Target sequence: MLKKTITPIEKKVMMSIWCTDHPMALAELVQTVNNRYGTDWKPQTISTYLAKLVVKKYLRFERAGRVFLYYPEVTQEEFTIHELKDFFEYYDTFNGEDFLNALQESGKLTPEDLAEIKQFLDSSEK

Starting binder sequence: SEEELKREAIKALVDVLLLDPEYFSGLQGPEHRRVLDRIMEAYARGDYEEVYRLSKELERMVREAMRRQ

Structure prediction before any mutation:
Amino acid sequence: MLKKTITPIEKKVMMSIWCTDHPMALAELVQTVNNRYGTDWKPQTISTYLAKLVVKKYLRFERAGRVFLYYPEVTQEEFTIHELKDFFEYYDTFNGEDFLNALQESGKLTPEDLAEIKQFLDSSEK
Amino acid sequence: SEEELKREAIKALVDVLLLDPEYFSGLQGPEHRRVLDRIMEAYARGDYEEVYRLSKELERMVREAMRRQ
Repeated sequence: MLKKTITPIEKKVMMSIWCTDHPMALAELVQTVNNRYGTDWKPQTISTYLAKLVVKKYLRFERAGRVFLYYPEVTQEEFTIHELKDFFEYYDTFNGEDFLNALQESGKLTPEDLAEIKQFLDSSEK
Repeated sequence: SEEELKREAIKALVDVLLLDPEYFSGLQGPEHRRVLDRIMEAYARGDYEEVYRLSKELERMVREAMRRQ
């Protein structure tokens, strides 16, 4: 249930995957990440981060002919909720009611997401 | 009113937090994290005008980073 923490570079790889409408093999992933972030990372570098993300259960892969295609195991929405919980846990000096109203009014969270955040805040602040 | 200012300030902060998931990742760098720390320090002392001002500054920084993608 708990997702392992990922590094800033690993997050860039995940963002590139979430923003692409099809599974990618290494060659396309390298180009997509480099284009998105203006970097010049080599295939070996990206391949290392993909392997780490598979171990952390953010990604899985399937063989497609002579290449592997990478698929997200964590959705962008699930990641956002996880990051919100980490934010609230890190700044442990506040009551969550102020933030719950603002989160609801944002219109960016589903009722299920809001209920999950509320349960988290209630359990953490007591 | 003070209560309305508090509500507007917290809304501004939440709007930034939900703008881009990369914001939480450190992809924006330690400069964004330093601003967020200052926001939360202001919140803790009840300085909601500062919370609002810094949240708008952070929003500008995040939107600028998003445009470069």

The target was a BlaI/MecI/CopY family transcriptional regulator from Eubacteriales, possibly a single domain of it, and the binder was a helical minibinder of 69 residues. The site centred on a hydrophobic patch formed by the target's Phe87, Tyr91, Phe94, Phe99 and Leu103, with Lys11, Arg36, Asp98 and Lys108 as charged neighbours. The binder's first and third helices lay against the patch, while its first loop reached the target's Met15, Arg36 and Tyr37. Every structure and outcome here was computed, so the verdicts describe predicted interface quality, untested by experiment.

The first step changed the binder's Ile10 to Ala and Gln69 to Asp, which together appeared to disfavor predicted binding. In the first helix, Ile10 had touched the target's Asp98 and Phe99, and alanine reached only Asp98. The binder's Leu13 also left Phe99, and the last residue lost the target's Tyr37. Poorer cover for the Phe99 ring was a plausible cause.

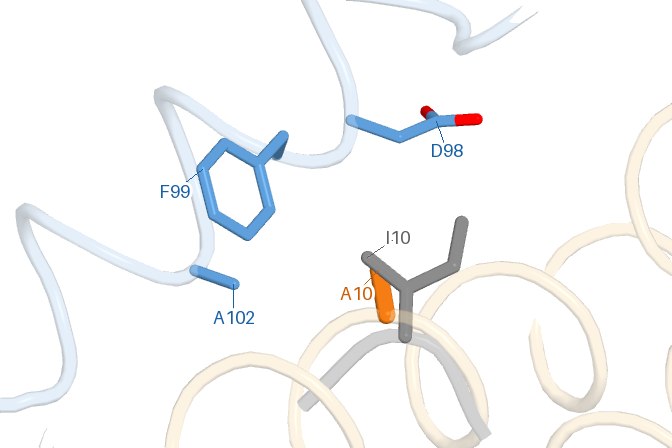
Ile10 to Ala beside Asp98, Phe99 and Ala102, with the old side chain gray, the new one orange and target residues blue. Dashes in these pictures mark polar contacts in a single prediction; a bond that most other predictions lack is treated as absent in the text.

With Ile10 to Val and Ser25 to Ala, modelled binding outperformed the starting design. Valine, unlike alanine, kept both the target's Asp98 and Phe99, and Ala25 rested on the target's Lys11 as serine had. Alanine generally suits a helix better than serine, but the nearly unchanged contacts did not explain the gain. This became the running best.

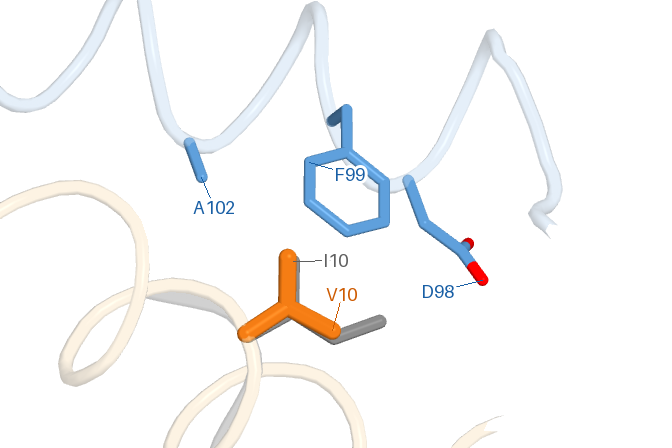
Ile10 to Val with the target's Asp98, Phe99 and Ala102.

Mutating Ala25 to Pro and Gln69 to Arg left predicted affinity about the same. Proline lost touch with the target's Lys11, though the binder's Pro21 and Glu22 gained backbone hydrogen bonds to it, and Arg69 put a positive charge near the target's Arg36. Gains and losses may have cancelled, and neither mutation was kept.

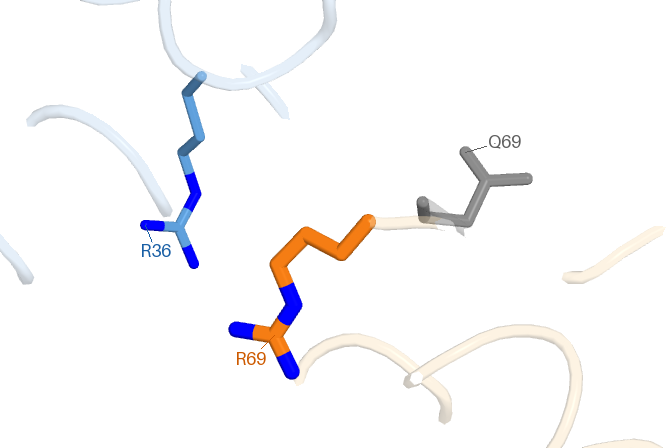
Gln69 to Arg near the target's Arg36, with the old binder laid onto the new pose.

Val14 to Ala with Gly26 to Met gave what was predicted to be a far looser binder. Val14, in the first helix, had sat against the target's Phe99, Ala102 and Leu103, and alanine fell short of Leu103. Position 26 had no lasting contact either way, so an underfilled hydrophobic pocket seemed the likelier explanation.

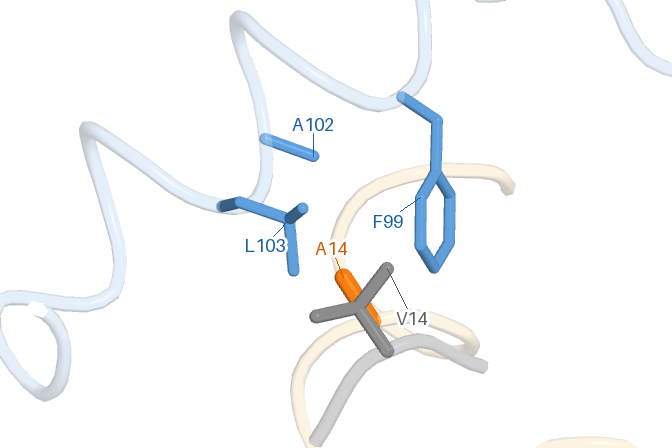
Val14 to Ala against the target's Phe99, Ala102 and Leu103.

Taken together, Tyr23 to Gly and Gln28 to Asp appeared to favor binding in the model. Neither old residue had engaged the target steadily, and Gly23 did not either. Asp28, in the second helix, lay against the target's Pro8 and Lys11 and formed a salt bridge with the lysine. That charge pairing probably helped, although glycine may also have eased the loop's geometry. Both mutations joined the running best.

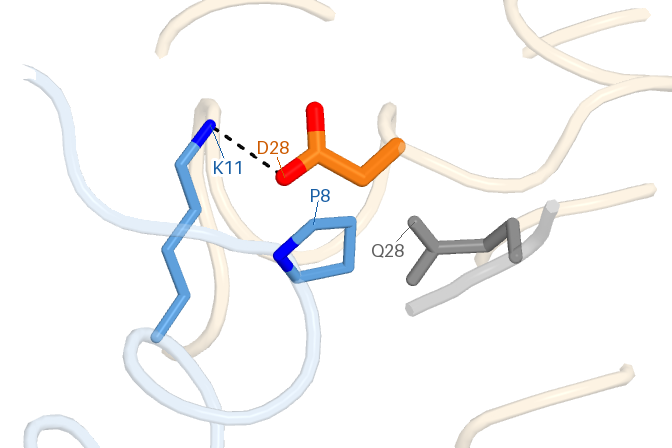
Gln28 to Asp with the target's Pro8 and Lys11, the old binder laid onto the new pose.

The next step paired Met40 to Ser with Tyr43 to Met, and computed binding fell far below the running best. In the third helix, Met40 had spanned the target's Phe87 and Tyr91, and serine kept only Tyr91. Tyr43 had covered the target's Thr93, Phe94 and Phe99 and hydrogen-bonded to Asp98 and the Asn95 backbone. Methionine, with neither ring nor hydroxyl, held only Phe94.

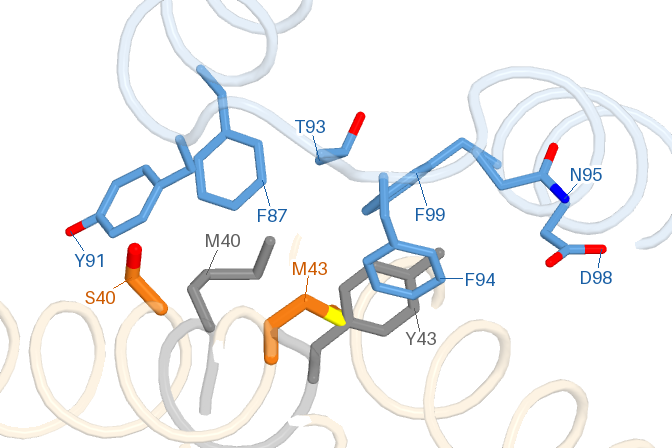
Met40 to Ser and Tyr43 to Met among the target's Phe87, Tyr91, Phe94, Asn95, Asp98 and Phe99.

Val14 to Met and Asp37 to Trp severely compromised predicted affinity. The variant could not be placed reliably, so its contacts were unknown. Methionine may have been too long for the pocket at the target's Phe99, Ala102 and Leu103, and tryptophan removed the carboxylate that had hydrogen-bonded to the target's Tyr91.

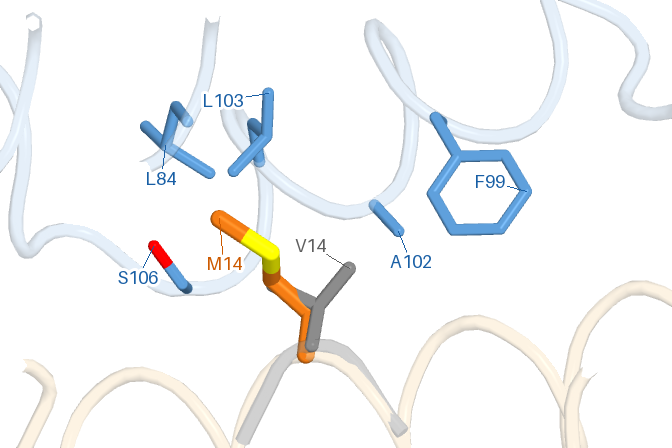
Val14 to Met near the target's Phe99, Ala102 and Leu103, with the variant laid onto the earlier design's pose.

Val14 to Ile and Gln69 to Tyr made the binder neither tighter nor looser in the prediction. Isoleucine, branched like valine, met the same target residues, Phe99, Ala102 and Leu103. Tyr69 gave up the target's Arg36 and Tyr37 at no evident cost, suggesting that the binder's tail mattered little. The running best stayed.

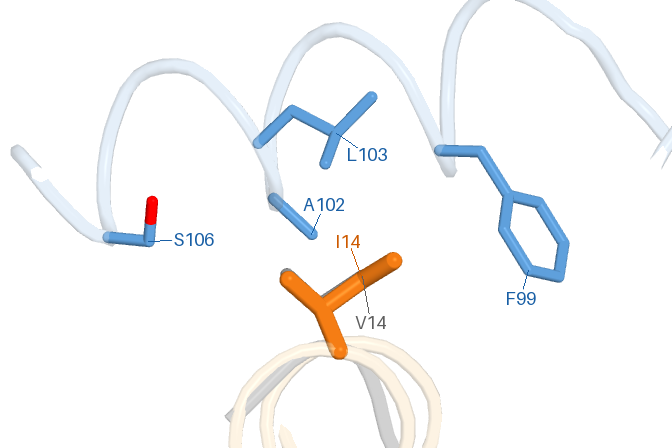
Val14 to Ile beside the target's Phe99, Ala102, Leu103 and Ser106.

As a pair, Pro21 to Glu and Met40 to Val appeared to disfavor modelled binding. The backbone hydrogen bond at loop position 21 switched from the target's Gln76 to Arg36. Val40 touched the target's Tyr91 and Phe94 but, like serine, missed Phe87, which hinted that methionine's length was useful.

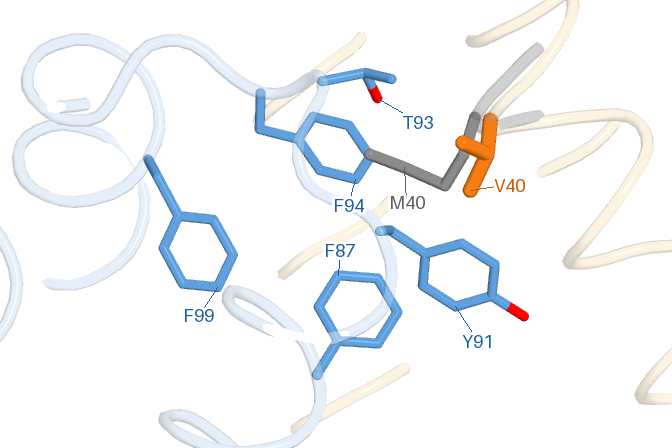
Met40 to Val with the target's Phe87, Tyr91 and Phe94.

With Glu22 to Arg and Tyr43 to Arg, predicted binding badly underperformed the running best. Glu22, in the loop, had touched the target's Met15, formed a salt bridge with Arg36 and hydrogen-bonded to Tyr37. Arginine replaced all this with a like charge beside Arg36. Arg43 held the target's Thr93 and Phe94 but lost Phe99 and both of tyrosine's hydrogen bonds, gaining one to the Thr93 backbone.

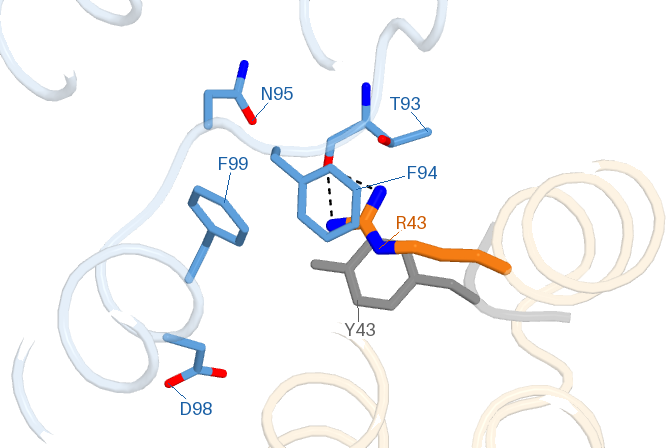
Tyr43 to Arg among the target's Thr93, Phe94, Asn95, Asp98 and Phe99.

Glu22 to His with Asp37 to Trp sharply reduced computed affinity. Histidine lay against the target's Met15, Trp18 and Phe79 and hydrogen-bonded to Gln76, abandoning Arg36 and Tyr37. Trp37 leaned on the target's Tyr91 without aspartate's hydrogen bond. The new packing apparently could not replace those polar links.

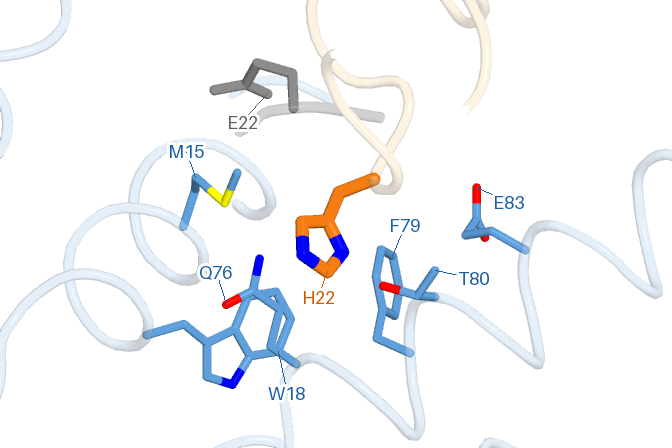
Glu22 to His near the target's Met15, Trp18, Gln76 and Phe79, with the old binder laid onto the new pose.

Changing the binder's Lys11 to Arg and Asp20 to Gly yielded a looser binder, by prediction. Position 11 traded the target's Glu105 for Ser106. Gly20, in the loop, only grazed the target's Gln76, whereas aspartate had made a salt bridge with the target's Lys108. Losing that bridge, and perhaps loosening the loop, could account for the drop.

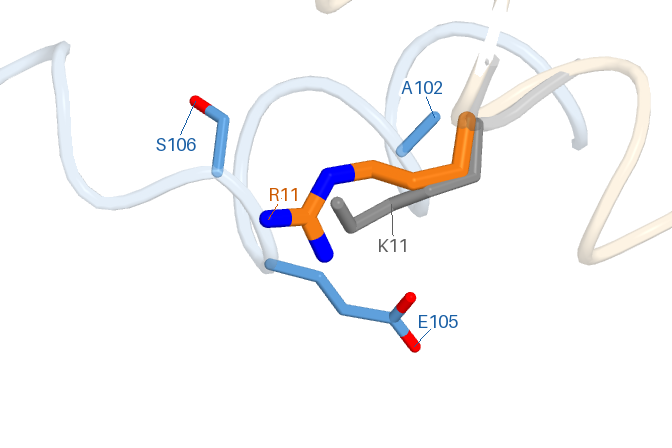
The binder's Lys11 to Arg beside the target's Ala102, Glu105 and Ser106.

Together, Phe24 to Leu and Gly29 to Ala appeared to favor predicted binding. Leucine, in the second helix, kept phenylalanine's contacts with the target's Glu83, Leu84 and Phe87, and the binder's Leu18 now reached Leu84 too. Position 29 remained off the interface. A smaller side chain may have let the surfaces settle closer, or alanine may have steadied the backbone. This variant became the running best.

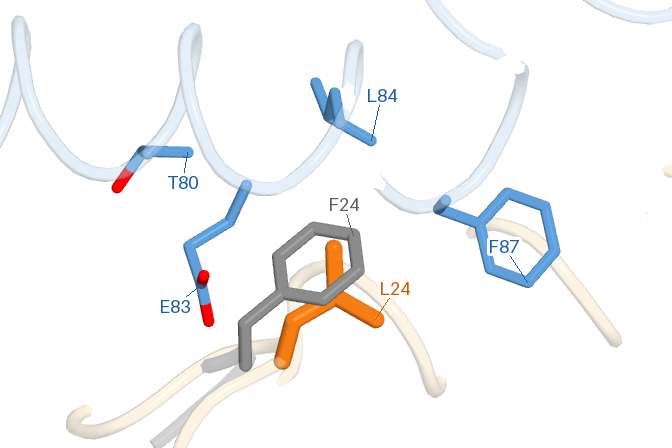
Phe24 to Leu against the target's Thr80, Glu83, Leu84 and Phe87.

For Glu22 to Met and Ala25 to Arg, modelled binding fell far short of the running best. Methionine, much like histidine, left the target's Arg36 and Tyr37 for Trp18 and Phe79, and Arg25 no longer touched the target's Lys11. The binder's Leu18 and Asp20 lost their polar links to the target's Lys108, suggesting that the whole loop had shifted.

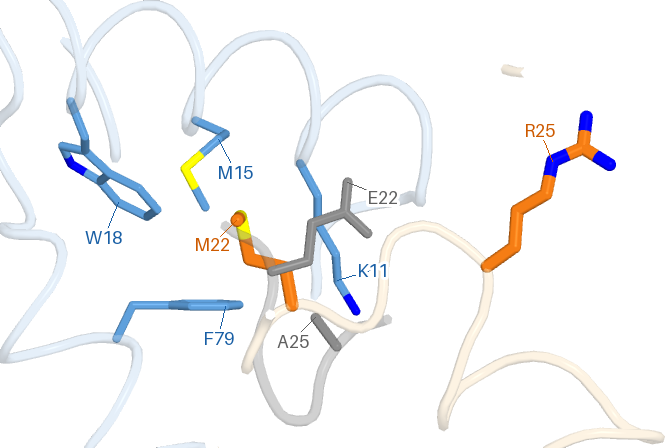
Glu22 to Met and Ala25 to Arg with the target's Lys11, Met15, Trp18 and Phe79, the old binder laid onto the new pose.

Glu22 to Asp and Tyr43 to Met cut predicted affinity steeply. Aspartate kept the charge but, one carbon shorter, only brushed the target's Met15, Arg36 and Tyr37. Met43 made no lasting contact. Reach seemed to matter as well as charge at position 22, although the missing tyrosine alone might have explained the loss.

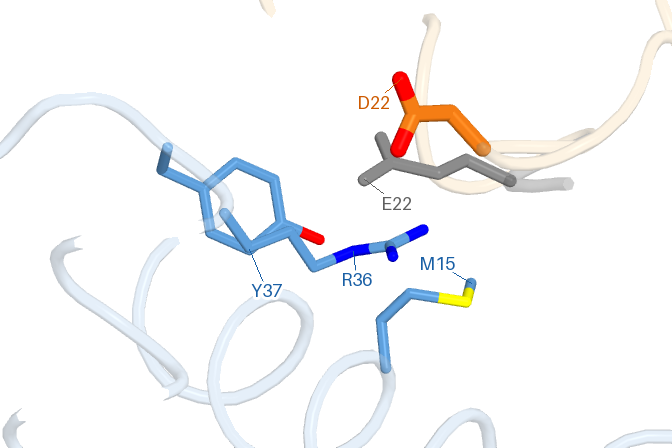
Glu22 to Asp facing the target's Met15, Arg36 and Tyr37.

Pro21 to Glu with Tyr43 to His made for a much looser binder in the model. The Glu21 backbone again bonded to the target's Arg36 instead of Gln76, and the binder's Glu22 lost its hydrogen bond to the target's Tyr37. His43 reached the target's Asp98 and Phe99 but not Thr93, Phe94 or Asn95, its smaller ring apparently covering only part of tyrosine's footprint.

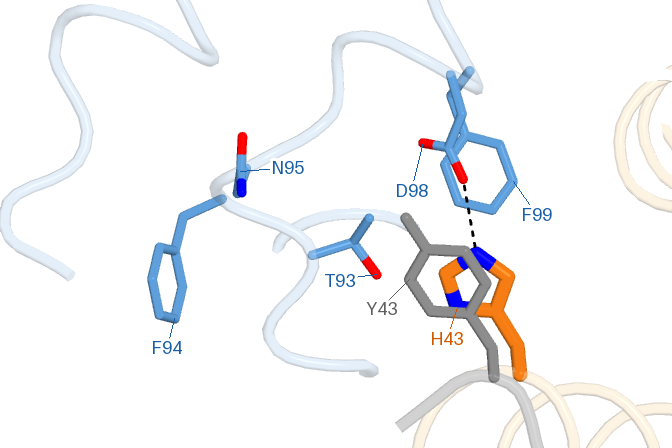
Tyr43 to His among the target's Thr93, Phe94, Asn95, Asp98 and Phe99.

Taken together, Lys6 to Leu and Gln69 to Met appeared to disfavor predicted binding strongly. No dependable pose emerged. Lys6, in the first helix, had formed a salt bridge with the target's Asp98, which leucine could not. Since position 69 had seemed tolerant of arginine and tyrosine, the lysine was the likelier loss.

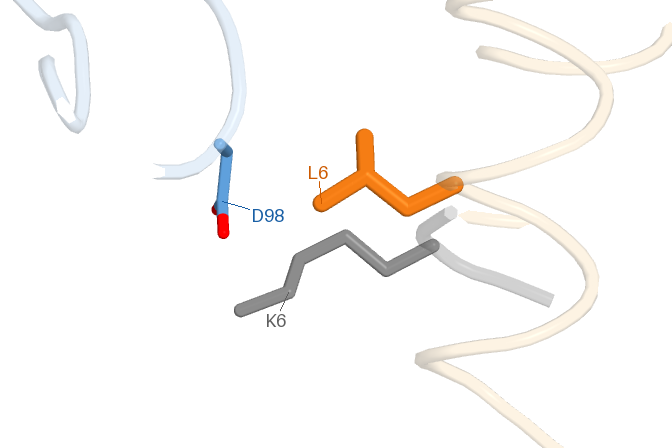
Lys6 to Leu near the target's Asp98, with the variant laid onto the earlier design's pose.

The best design overall carried Ile10 to Val, Tyr23 to Gly, Phe24 to Leu, Ser25 to Ala, Gln28 to Asp and Gly29 to Ala. It was predicted to bind far better than the start, with a confidently modelled interface.

Final binder sequence: SEEELKREAVKALVDVLLLDPEGLAGLDAPEHRRVLDRIMEAYARGDYEEVYRLSKELERMVREAMRRQ

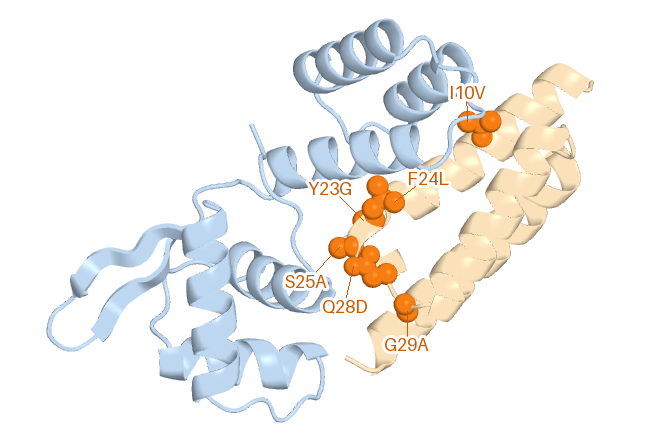
The whole final complex, with the target pale blue, the binder pale orange and the side chains that differ from the start as orange spheres.

Because mutations came in pairs, each position's role remained an inference. The predictions favored closely fitted hydrophobic side chains over the target's aromatic patch: valine at binder position 10, valine or isoleucine at 14, leucine at 24 and methionine at 40, along with the unchanged Leu13, Leu17, Leu18 and Leu36. At 43 they favored tyrosine, which offered both a broad ring and a hydroxyl.

Around that core they favored complementary polar partners, pairing the binder's Lys6 with the target's Asp98, Asp20 with Lys108, Glu22 with Arg36 and Tyr37, Asp28 with Lys11, and Asp37 with Tyr91. They argued against alanine at 10 or 14, methionine at 14, shorter side chains at 40, glutamate at 21, tryptophan at 37 and every replacement tried for Glu22 or Tyr43.